Mutating a minibinder against a bacterial phosphatase

The surface that the binder covered on this bacterial phosphatase was a patchwork of loops, helices and a strand. It offered aromatic rings and aliphatic side chains to pack against, exposed backbone for hydrogen bonds, and scattered charges of both signs. The 94-residue minibinder met it mainly through its third helix and the loop that followed.

Target sequence: MSKQLIDKIKKGIVVFDIDGVLAAYEFGEDCHYAAVWEEAFKSETDNPYCQIHPLPKLQQFIQEMNPENVYVCSVASPFEMDAKRGFVTRNYAIRKENILFVEEKSKKIDILKQIKEERGEKQIAIVDDTVKTLDQIFNQGGFLTIHISSFFDF

Starting binder sequence: SPWREFRLLYYQVHLALQEIDPDDEEGREELIREGMERMREIFRKAYESIPEDEKETFKVEFHVLLYSFRRNLKDGTFPSSGRVYEFNFFPPRQ

Predicted structure:
């Protein structure tokens, strides 16, 4: 983990993905593709996000930030939104109004542009696990793009 | 270092995927599955040497990394030079 990089992004706005970033899936599990996926989200106490672990280094990182500067941007179907929002608010000090959903990954840049318009010239960084998404955002908007592994000790 | 071994294995699987027929979905899935299993072996070996009070955090971090690698291997992507994220350790093939 580069301390300089982490210290730099703390000074501005940071936007986190949920799946594969804030939500740590079990080793080798791909529950998103189960045939009964939508049905699983009908239970508030037994949906997939009830069993998923938060990432301790991100809990600490976010705890040290001003809450107004922390956002979430996640792809979610309408049936997933409550469970994903509940997971985030239970595990991280993130304001509910800063948890934003899009229909597809290509729309994440629109959210980043909206935040930039509302917050002015503050630095905006996005943290994601998907290289294709990060490349698109960098190429189209020039935002600071961070792969989740930057928080690990290499 | 387990992280270095992990990155090298990712690169090896990425290159192998470049050399098989893109329409051979079963062959591609088999390569990824084999790579993920070898990445799990690296994790198991490293896990035994992690201090007891750090083992759960290490496990969670490895799960996040493995999830990311599986997705990026399926997408056929590889981090390029000059990104601010930490995976830029091998040049991509054309």
């Amino acid at each position: 983990m580069s301390k300089q990089l982490i210290d730099k992004i703390k000074k501005g706005i940071v936007v986190f993905d949920i799946d594969g970033v804030l939500a740590a899936y079990e080793f080798g599990e791909d529950c998103h593709y189960a045939a009964v996926w939508e049905e699983a989200f009908k239970s508030e106490t037994d949906n997939p996000y009830c069993q998923i672990h938060p990432l301790p280094k991100l809990q600490q990182f976010i705890q040290e930030m001003n809450p107004e500067n922390v956002y979430v941007c996640s792809v979610a179907s309408p049936f997933e939104m409550d469970a994903k929002r509940g997971f985030v608010t239970r595990n991280y000090a993130i304001r509910k109004e800063n948890i934003l959903f899009v229909e597809e990954k290509s729309k994440k840049i629109d959210i980043l542009k909206q935040i930039k318009e509302e917050r002015g010239e503050k630095q905006i960084a996005i943290v994601d696990d998907t290289v294709k998404t990060l490349d698109q955002i960098f190429n189209q908007g020039g935002f600071l793009t961070i792969h989740i592994s930057s928080f690990f000790d290499f | 270092s387990p992280w270095r071994e992990f990155r090298l294995l990712y690169y090896q699987v990425h290159l192998a995927l470049q050399e098989i027929d893109p329409d051979d979905e079963e062959g591609r899935e088999e390569l990824i599955r084999e790579g993920m299993e070898r990445m799990r072996e690296i994790f198991r070996k490293a896990y035994e040497s992690i201090p007891e009070d750090e083992k759960e955090t290490f496990k969670v971090e490895f799960h996040v990394l493995l999830y990311s690698f599986r997705r990026n291997l399926k997408d056929g992507t590889f981090p390029s030079s000059g990104r601010v994220y930490e995976f830029n350790f091998f040049p991509p093939r054309q």

All structures and changes in binding described here came from computation, and none was measured. Each mutant was made from the running best, initially the starting design, and compared with it. Mutations were always in the binder, and the residues they are described as touching belong to the target.

Mutant 1. M39Y/Y85S changed Met39 in the second helix, which had no stable contact with the target, and Tyr85 in the loop, which lay against target Leu134 and His147. The mutant ranked about level with the starting design and was not kept. Tyr39 made no lasting contact either, while Ser85 formed hydrogen bonds with target Thr145. Polar contacts may have made up for the lost ring packing, or position 85 may have contributed little to begin with.

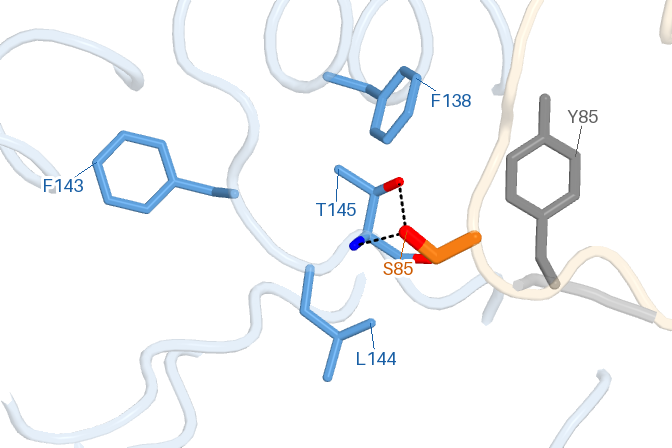
Y85S is shown near target Phe138, Phe143, Leu144 and Thr145, with the old binder laid onto the new pose, the old side chain gray, the new one orange and target residues blue. Each close-up shows one of several predicted models, with close polar atoms joined by dashes; the text goes by what most predictions agree on, which may be fewer bonds.

Mutant 2. G82R put a long, positive side chain in place of a loop glycine that had no regular partner on the target. It scored above the starting design and became the running best. Arg82 only grazed target Phe138, too little to explain the gain. Replacing a flexible glycine might have restricted the loop to more useful shapes.

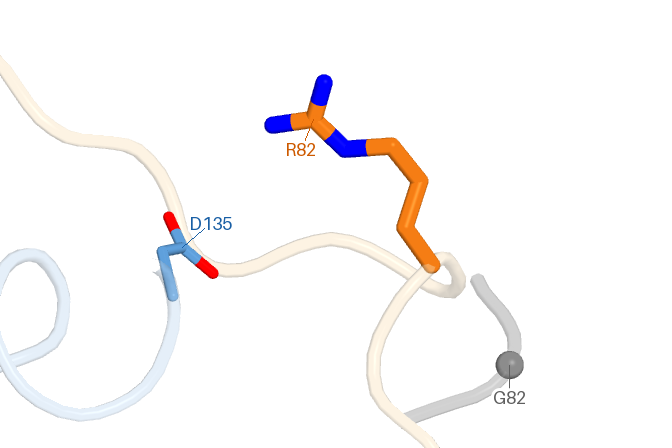
G82R is shown with target Asp135.

Mutant 3. R40E/E61A/Y85L/F89L altered widely separated parts of the interface. Arg40 had rested on target Phe27 and Glu29, and Glu61 had formed a salt bridge with Lys57 while touching Phe152. In the loop, Tyr85 had hydrogen-bonded to target Lys8 and touched Leu144, and Phe89 had met Phe154. The predicted effect was negative. Glu40 kept only the Phe27 contact, Ala61 lost the salt bridge, and the leucines found other partners, Leu85 at target Ser2, Leu5 and Ser150 and Leu89 at Ser149. Removing a charge pair and placing an acid near target Glu29 were plausible costs, although no single mutation could be blamed.

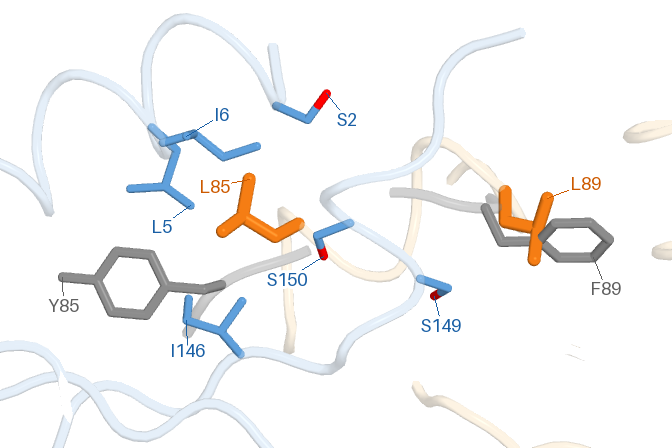
Y85L and F89L appear with target Ser2, Leu5, Ser149 and Ser150, the old binder overlaid on the new pose.

Mutant 4. E37Y replaced a second-helix glutamate that made no persistent contact with the target. The mutant ranked worse than the running best. Tyr37 also found no partner, so its own contacts did not account for the result. Elsewhere the binder's loop gained contacts, but its Phe43 and Leu66 both came away from target Phe27, suggesting an indirect cost.

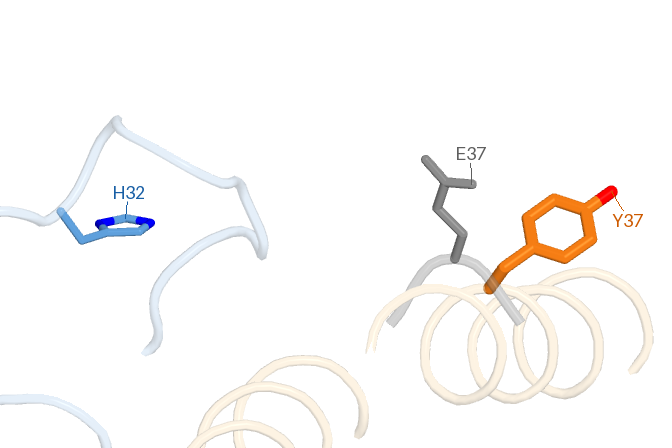
E37Y is shown with target His32.

Mutant 5. E61M/H63F/R70V/N88Y exchanged polar residues for more hydrophobic ones. Glu61 had paired with target Lys57, and His63 had lain along Tyr25, Glu26 and Phe27, hydrogen-bonding to the backbone there. Arg70 had brushed target Asp30, while Asn88 had hydrogen-bonded to Ser2, Ser149 and Phe152. This combination was predicted to bind more weakly. The binder shifted on the target, with Tyr88 now against Leu134, Thr145 and His147. Met61 could not form the salt bridge, and Phe63 lost both the hydrogen bonds and the Phe27 contact. The polar groups may together have helped to position the binder.

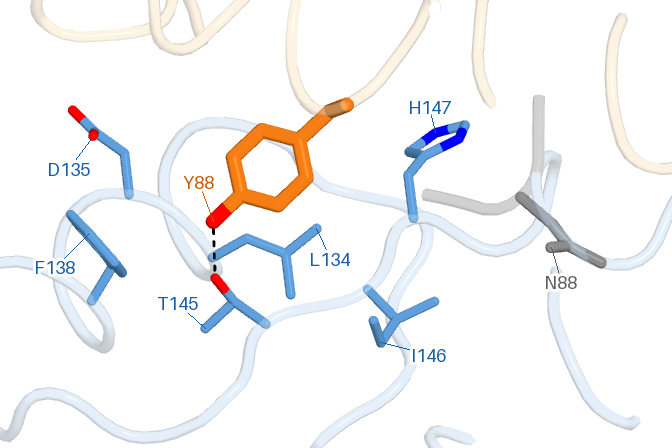
N88Y appears with target Leu134, Thr145 and His147, the old binder overlaid on the new pose.

Mutant 6. R40G removed the side chain that reached from the second helix to target Phe27 and Glu29. The result was inferior by the score. Gly40 had no stable contact, and binder Phe43 also let go of target Phe27. This lone mutation suggested that Arg40 helped to cover that ring, although glycine can also destabilize a helix.

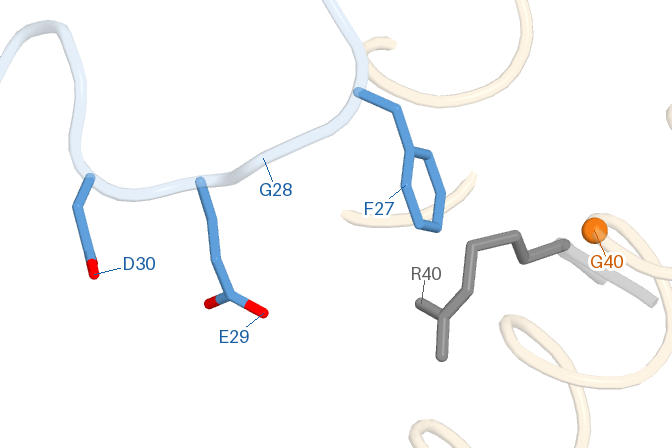
R40G is shown beside target Phe27, Gly28, Glu29 and Asp30.

Mutant 7. N72W replaced a third-helix asparagine that hydrogen-bonded to the backbone of target Asp129 and Val131 and sat against Val131. The mutant ranked far worse. It could not be placed on the target with confidence, so no new contacts could be trusted. A small amide can both donate and accept hydrogen bonds at close range, and the bulky indole probably could neither fit the space nor reproduce that pattern.

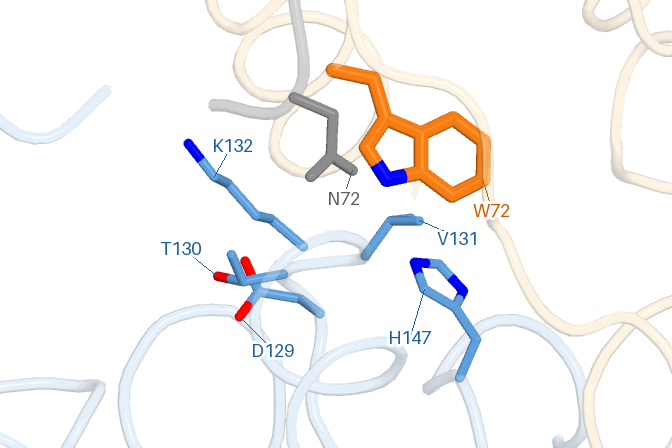
N72W is shown with target Asp129, Thr130, Val131, Lys132 and His147.

Mutant 8. F87L changed a loop phenylalanine nestled against target Val131, Leu134 and His147. It scored below the running best. Leu87 did not stay in contact with the target, and a new contact between binder Arg7 and target Phe154 evidently did not compensate. Although leucine is also hydrophobic, it probably lacked the reach and flat face needed in this arrangement of the loop.

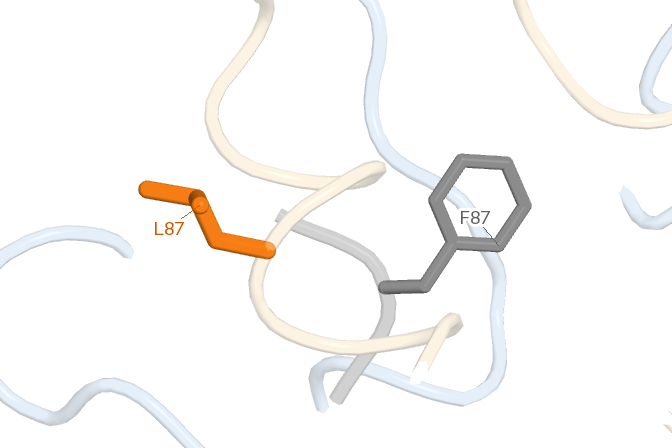
F87L is shown with the old binder overlaid on the new pose and no target residue near enough to draw.

Mutant 9. T77R/R83H changed loop residues Thr77, which touched target Val131 and Lys132, and Arg83, which formed a salt bridge with Asp135. The pair was predicted to bind more tightly and joined G82R in the running best. Arg77 preserved the packing and took over the bridge to Asp135. His83 settled against target Leu134 and Phe138, hydrogen-bonded to Asp135 and Thr145, and made a main-chain hydrogen bond with His147. Binder Arg82 also closed onto Phe138. The mutations may have complemented each other, one supplying the charge that the other gave up.

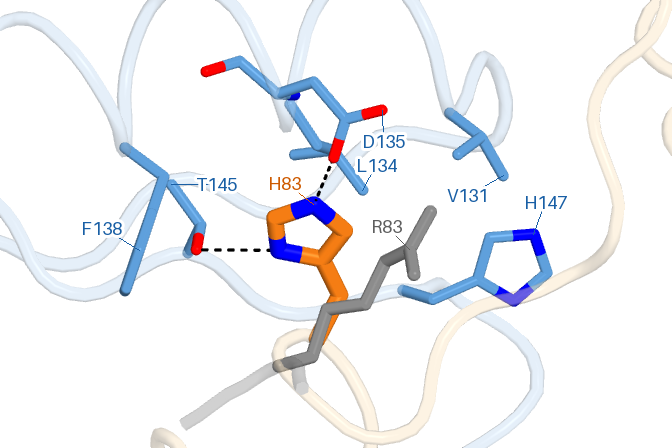
R83H appears with target Leu134, Asp135, Phe138, Thr145 and His147, the old binder overlaid on the new pose.

Mutant 10. L65V/Y67L/R71P/P91K fell mostly in the third helix. Leu65 had touched target Ser149, Phe152 and Phe154, and Tyr67 had spread across Asp19, Gly20, Tyr25, Gly28 and Asp129. Arg71 had rested on target Thr130, near the like charge of Lys105, while Pro91 had no steady partner. The predicted effect was strongly negative. Val65 retained only Phe152, Leu67 retained only Tyr25, and neither Pro71 nor Lys91 engaged the target. Smaller side chains covered less surface, and proline, which lacks a backbone amide hydrogen, may have distorted the helix. These possible costs could not be separated.

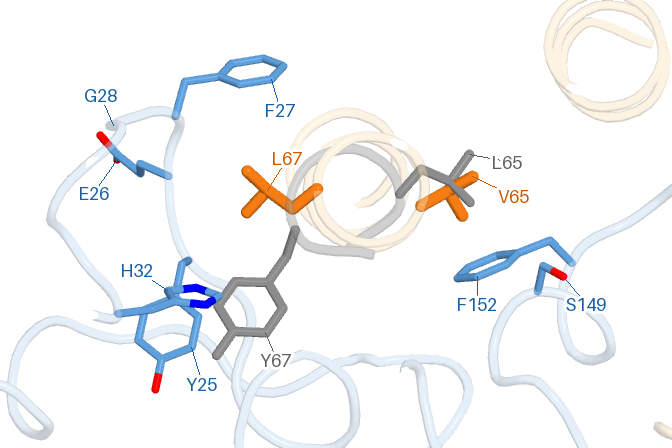
Y67L and L65V are shown with target Tyr25, Gly28, Ser149 and Phe152.

Mutant 11. D75E lengthened an acidic side chain that lightly touched target Thr130 and Lys132. This mutant ranked worse. Glu75 made the same faint contacts, which left the result without a local explanation. The loop did rearrange, with binder Val84 replacing Tyr85 against target Leu5, but whether that mattered was unclear.

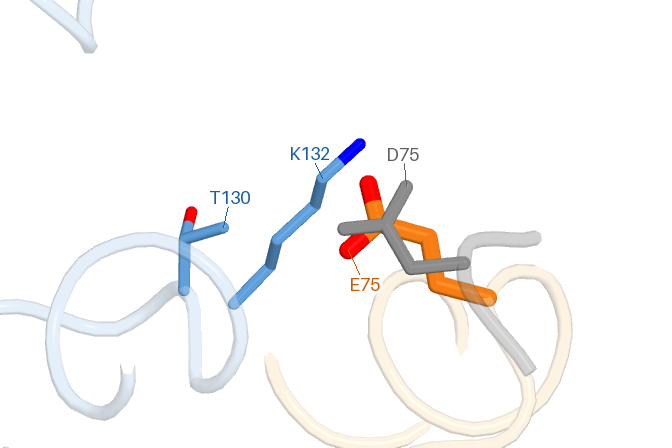
D75E is shown beside target Thr130 and Lys132.

Mutant 12. N72S/F89L changed Asn72, still hydrogen-bonded to the backbone of target Asp129 and Val131, and Phe89, which by then had no stable contact. It scored far below the running best. Ser72 scarcely reached those target residues and lost the hydrogen bonds, while Leu89 stayed unengaged. Binder His63 also parted from target Tyr25, and binder Tyr67 from Asp129. The serine was the likelier cause, though it was not tested alone. Taken with N72W, the result suggested that this site needed asparagine's particular length and amide group.

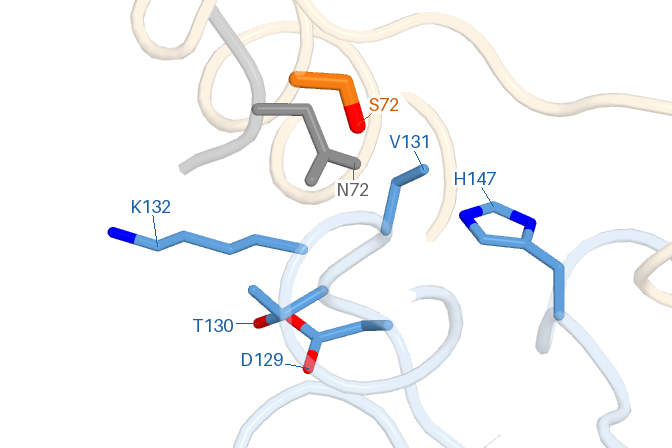
N72S is shown with target Asp129, Thr130, Val131, Lys132 and His147.

Mutant 13. Y85E/F89E put acids in place of Tyr85, which touched target Leu5 and made a backbone hydrogen bond to Ser150, and Phe89, which had no regular partner. Predicted binding was essentially unchanged, and the running best stayed as it was. Glu85 merely brushed target Ser2 and Glu89 made no lasting contact, while binder Arg7 and Glu86 picked up target Phe154. As with Y85S, the loop seemed able to give up a ring and find other contacts.

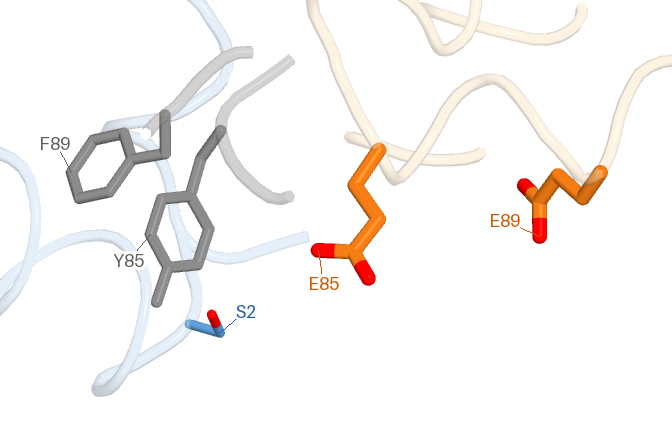
Y85E and F89E appear with target Ser2, the old binder overlaid on the new pose.

Mutant 14. V13T/H63N/V64L/L66Y combined a change at Val13, which had no stable target contact, with a cluster in the third helix. His63 had lain along target Tyr25 to Phe27, hydrogen-bonding to the Phe27 backbone. Val64 had touched target Ala24, Ile148 and Phe152, and Leu66 had touched Phe27. The mutant was superior by the score, and all its mutations were carried forward. Leu64 kept valine's partners and added target Gly20, Val21 and Leu55. Asn63 retained only packing against Phe27, and neither Thr13 nor Tyr66 held a contact. Fuller occupation of the hydrophobic pocket by Leu64 was a plausible explanation, but no mutant isolated it. The hydrogen bond from His63 appeared dispensable in this combination.

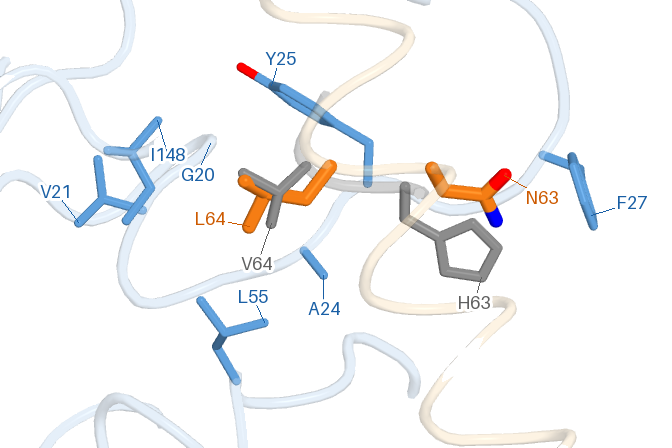
V64L and H63N are shown among target Gly20, Val21, Ala24, Phe27, Leu55 and Ile148.

Mutant 15. E56R/V60I changed neighbours on the third helix that both met target His53, Glu56 through a hydrogen bond and Val60 through packing. It ranked better and became the running best. Arg56 kept the hydrogen bond and added a salt bridge to target Glu26, while Ile60 reached Glu26 and Leu55 as well as His53. Nearby, binder Lys59 gained contact with Glu26 and a main-chain hydrogen bond with Phe27, and binder Phe62 met the Phe27 ring. A complementary charge and a slightly larger hydrophobic group probably drew the helix and this target loop together, though their shares were unknown.

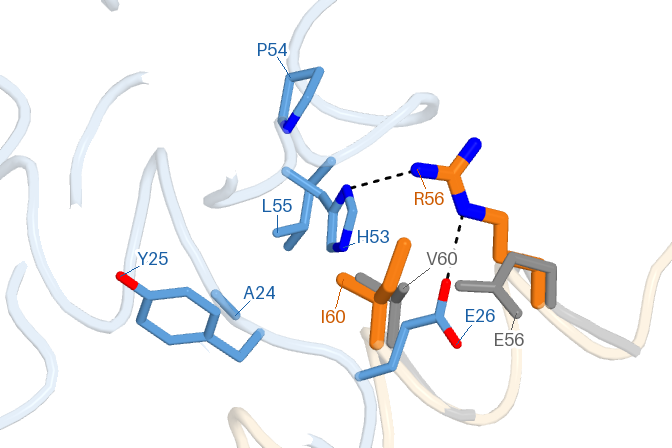
V60I and E56R are shown with target Glu26, His53 and Leu55.

Mutant 16. R7Q/Y66L replaced Arg7 in the first helix, which leaned on target Phe154, and Tyr66, which now touched Phe27. The mutant was predicted to bind more weakly. Gln7 only skimmed target Ser149 and Phe154, and Leu66 had no stable contact. Binder Arg40 and Phe43 also lost Phe27. Reduced coverage of either aromatic ring could have been responsible. Leucine at position 66 had reached Phe27 in earlier designs, so any preference for tyrosine probably depended on its surroundings.

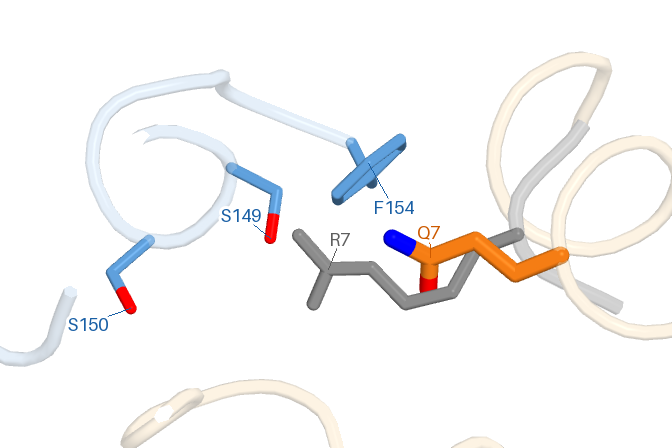
R7Q is shown with target Ser149, Ser150 and Phe154.

Mutant 17. R56N/R77Y changed Arg56, which paired with target Glu26 and hydrogen-bonded to His53, and Arg77, which paired with Asp135 and lay over Val131 and Lys132. By the score it was far inferior. Asn56 no longer engaged the target, and binder Lys59 lost its packing against Glu26 and its hydrogen bond with Phe27. Tyr77 preserved the packing but not the salt bridge. The loss of charge pairing at both ends of the third helix was the likely cause, although neither site was tested separately.

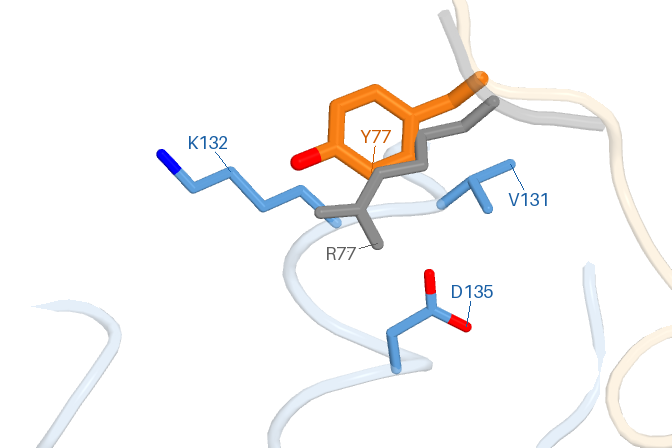
R77Y is shown with target Val131, Lys132 and Asp135.

The best design overall was mutant 15, which carried V13T/E56R/V60I/H63N/V64L/L66Y/T77R/G82R/R83H. It ranked far better than the starting design, and its interface was predicted with confidence.

Final binder sequence: SPWREFRLLYYQTHLALQEIDPDDEEGREELIREGMERMREIFRKAYESIPEDEKRTFKIEFNLLYYSFRRNLKDGRFPSSRHVYEFNFFPPRQ

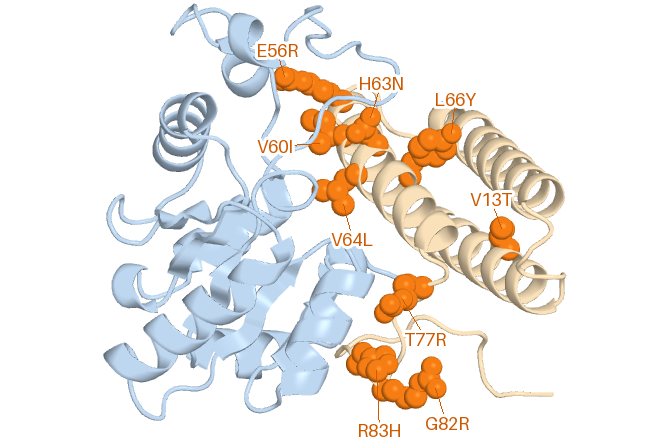
The whole final complex is shown with the target pale blue, the binder pale orange and the side chains that differ from the start as orange spheres.

Against this target, the predictions favored a helix with a well-filled hydrophobic centre and polar anchors on either side. Binder Leu64 occupied the pocket lined by target Val21, Ala24, Leu55, Ile148 and Phe152, flanked by binder Ile60 and Leu65. The clearest polar preference was for asparagine at binder position 72, bonded to the backbone of target Asp129 and Val131, with binder Ser68 hydrogen-bonding alongside it. The favored designs also matched charges, setting binder Arg56 against target Glu26, Arg77 against Asp135 and Glu61 against Lys57. They surrounded target Phe27 with long or aromatic side chains, including binder Arg40, Phe43, Phe62 and Tyr66, and covered target Phe154 from the first helix.

In the binder's loop, the predictions preferred arginine to glycine at position 82 and, when tested, phenylalanine to leucine at 87, while positions 85 and 89 tolerated polar replacements. They disfavored a bulkier or shorter residue at 72 and removal of the side chain at 40. On the less direct evidence of combined mutations, they also disfavored giving up the salt bridges, shrinking the packing residues of the third helix, or putting proline into it.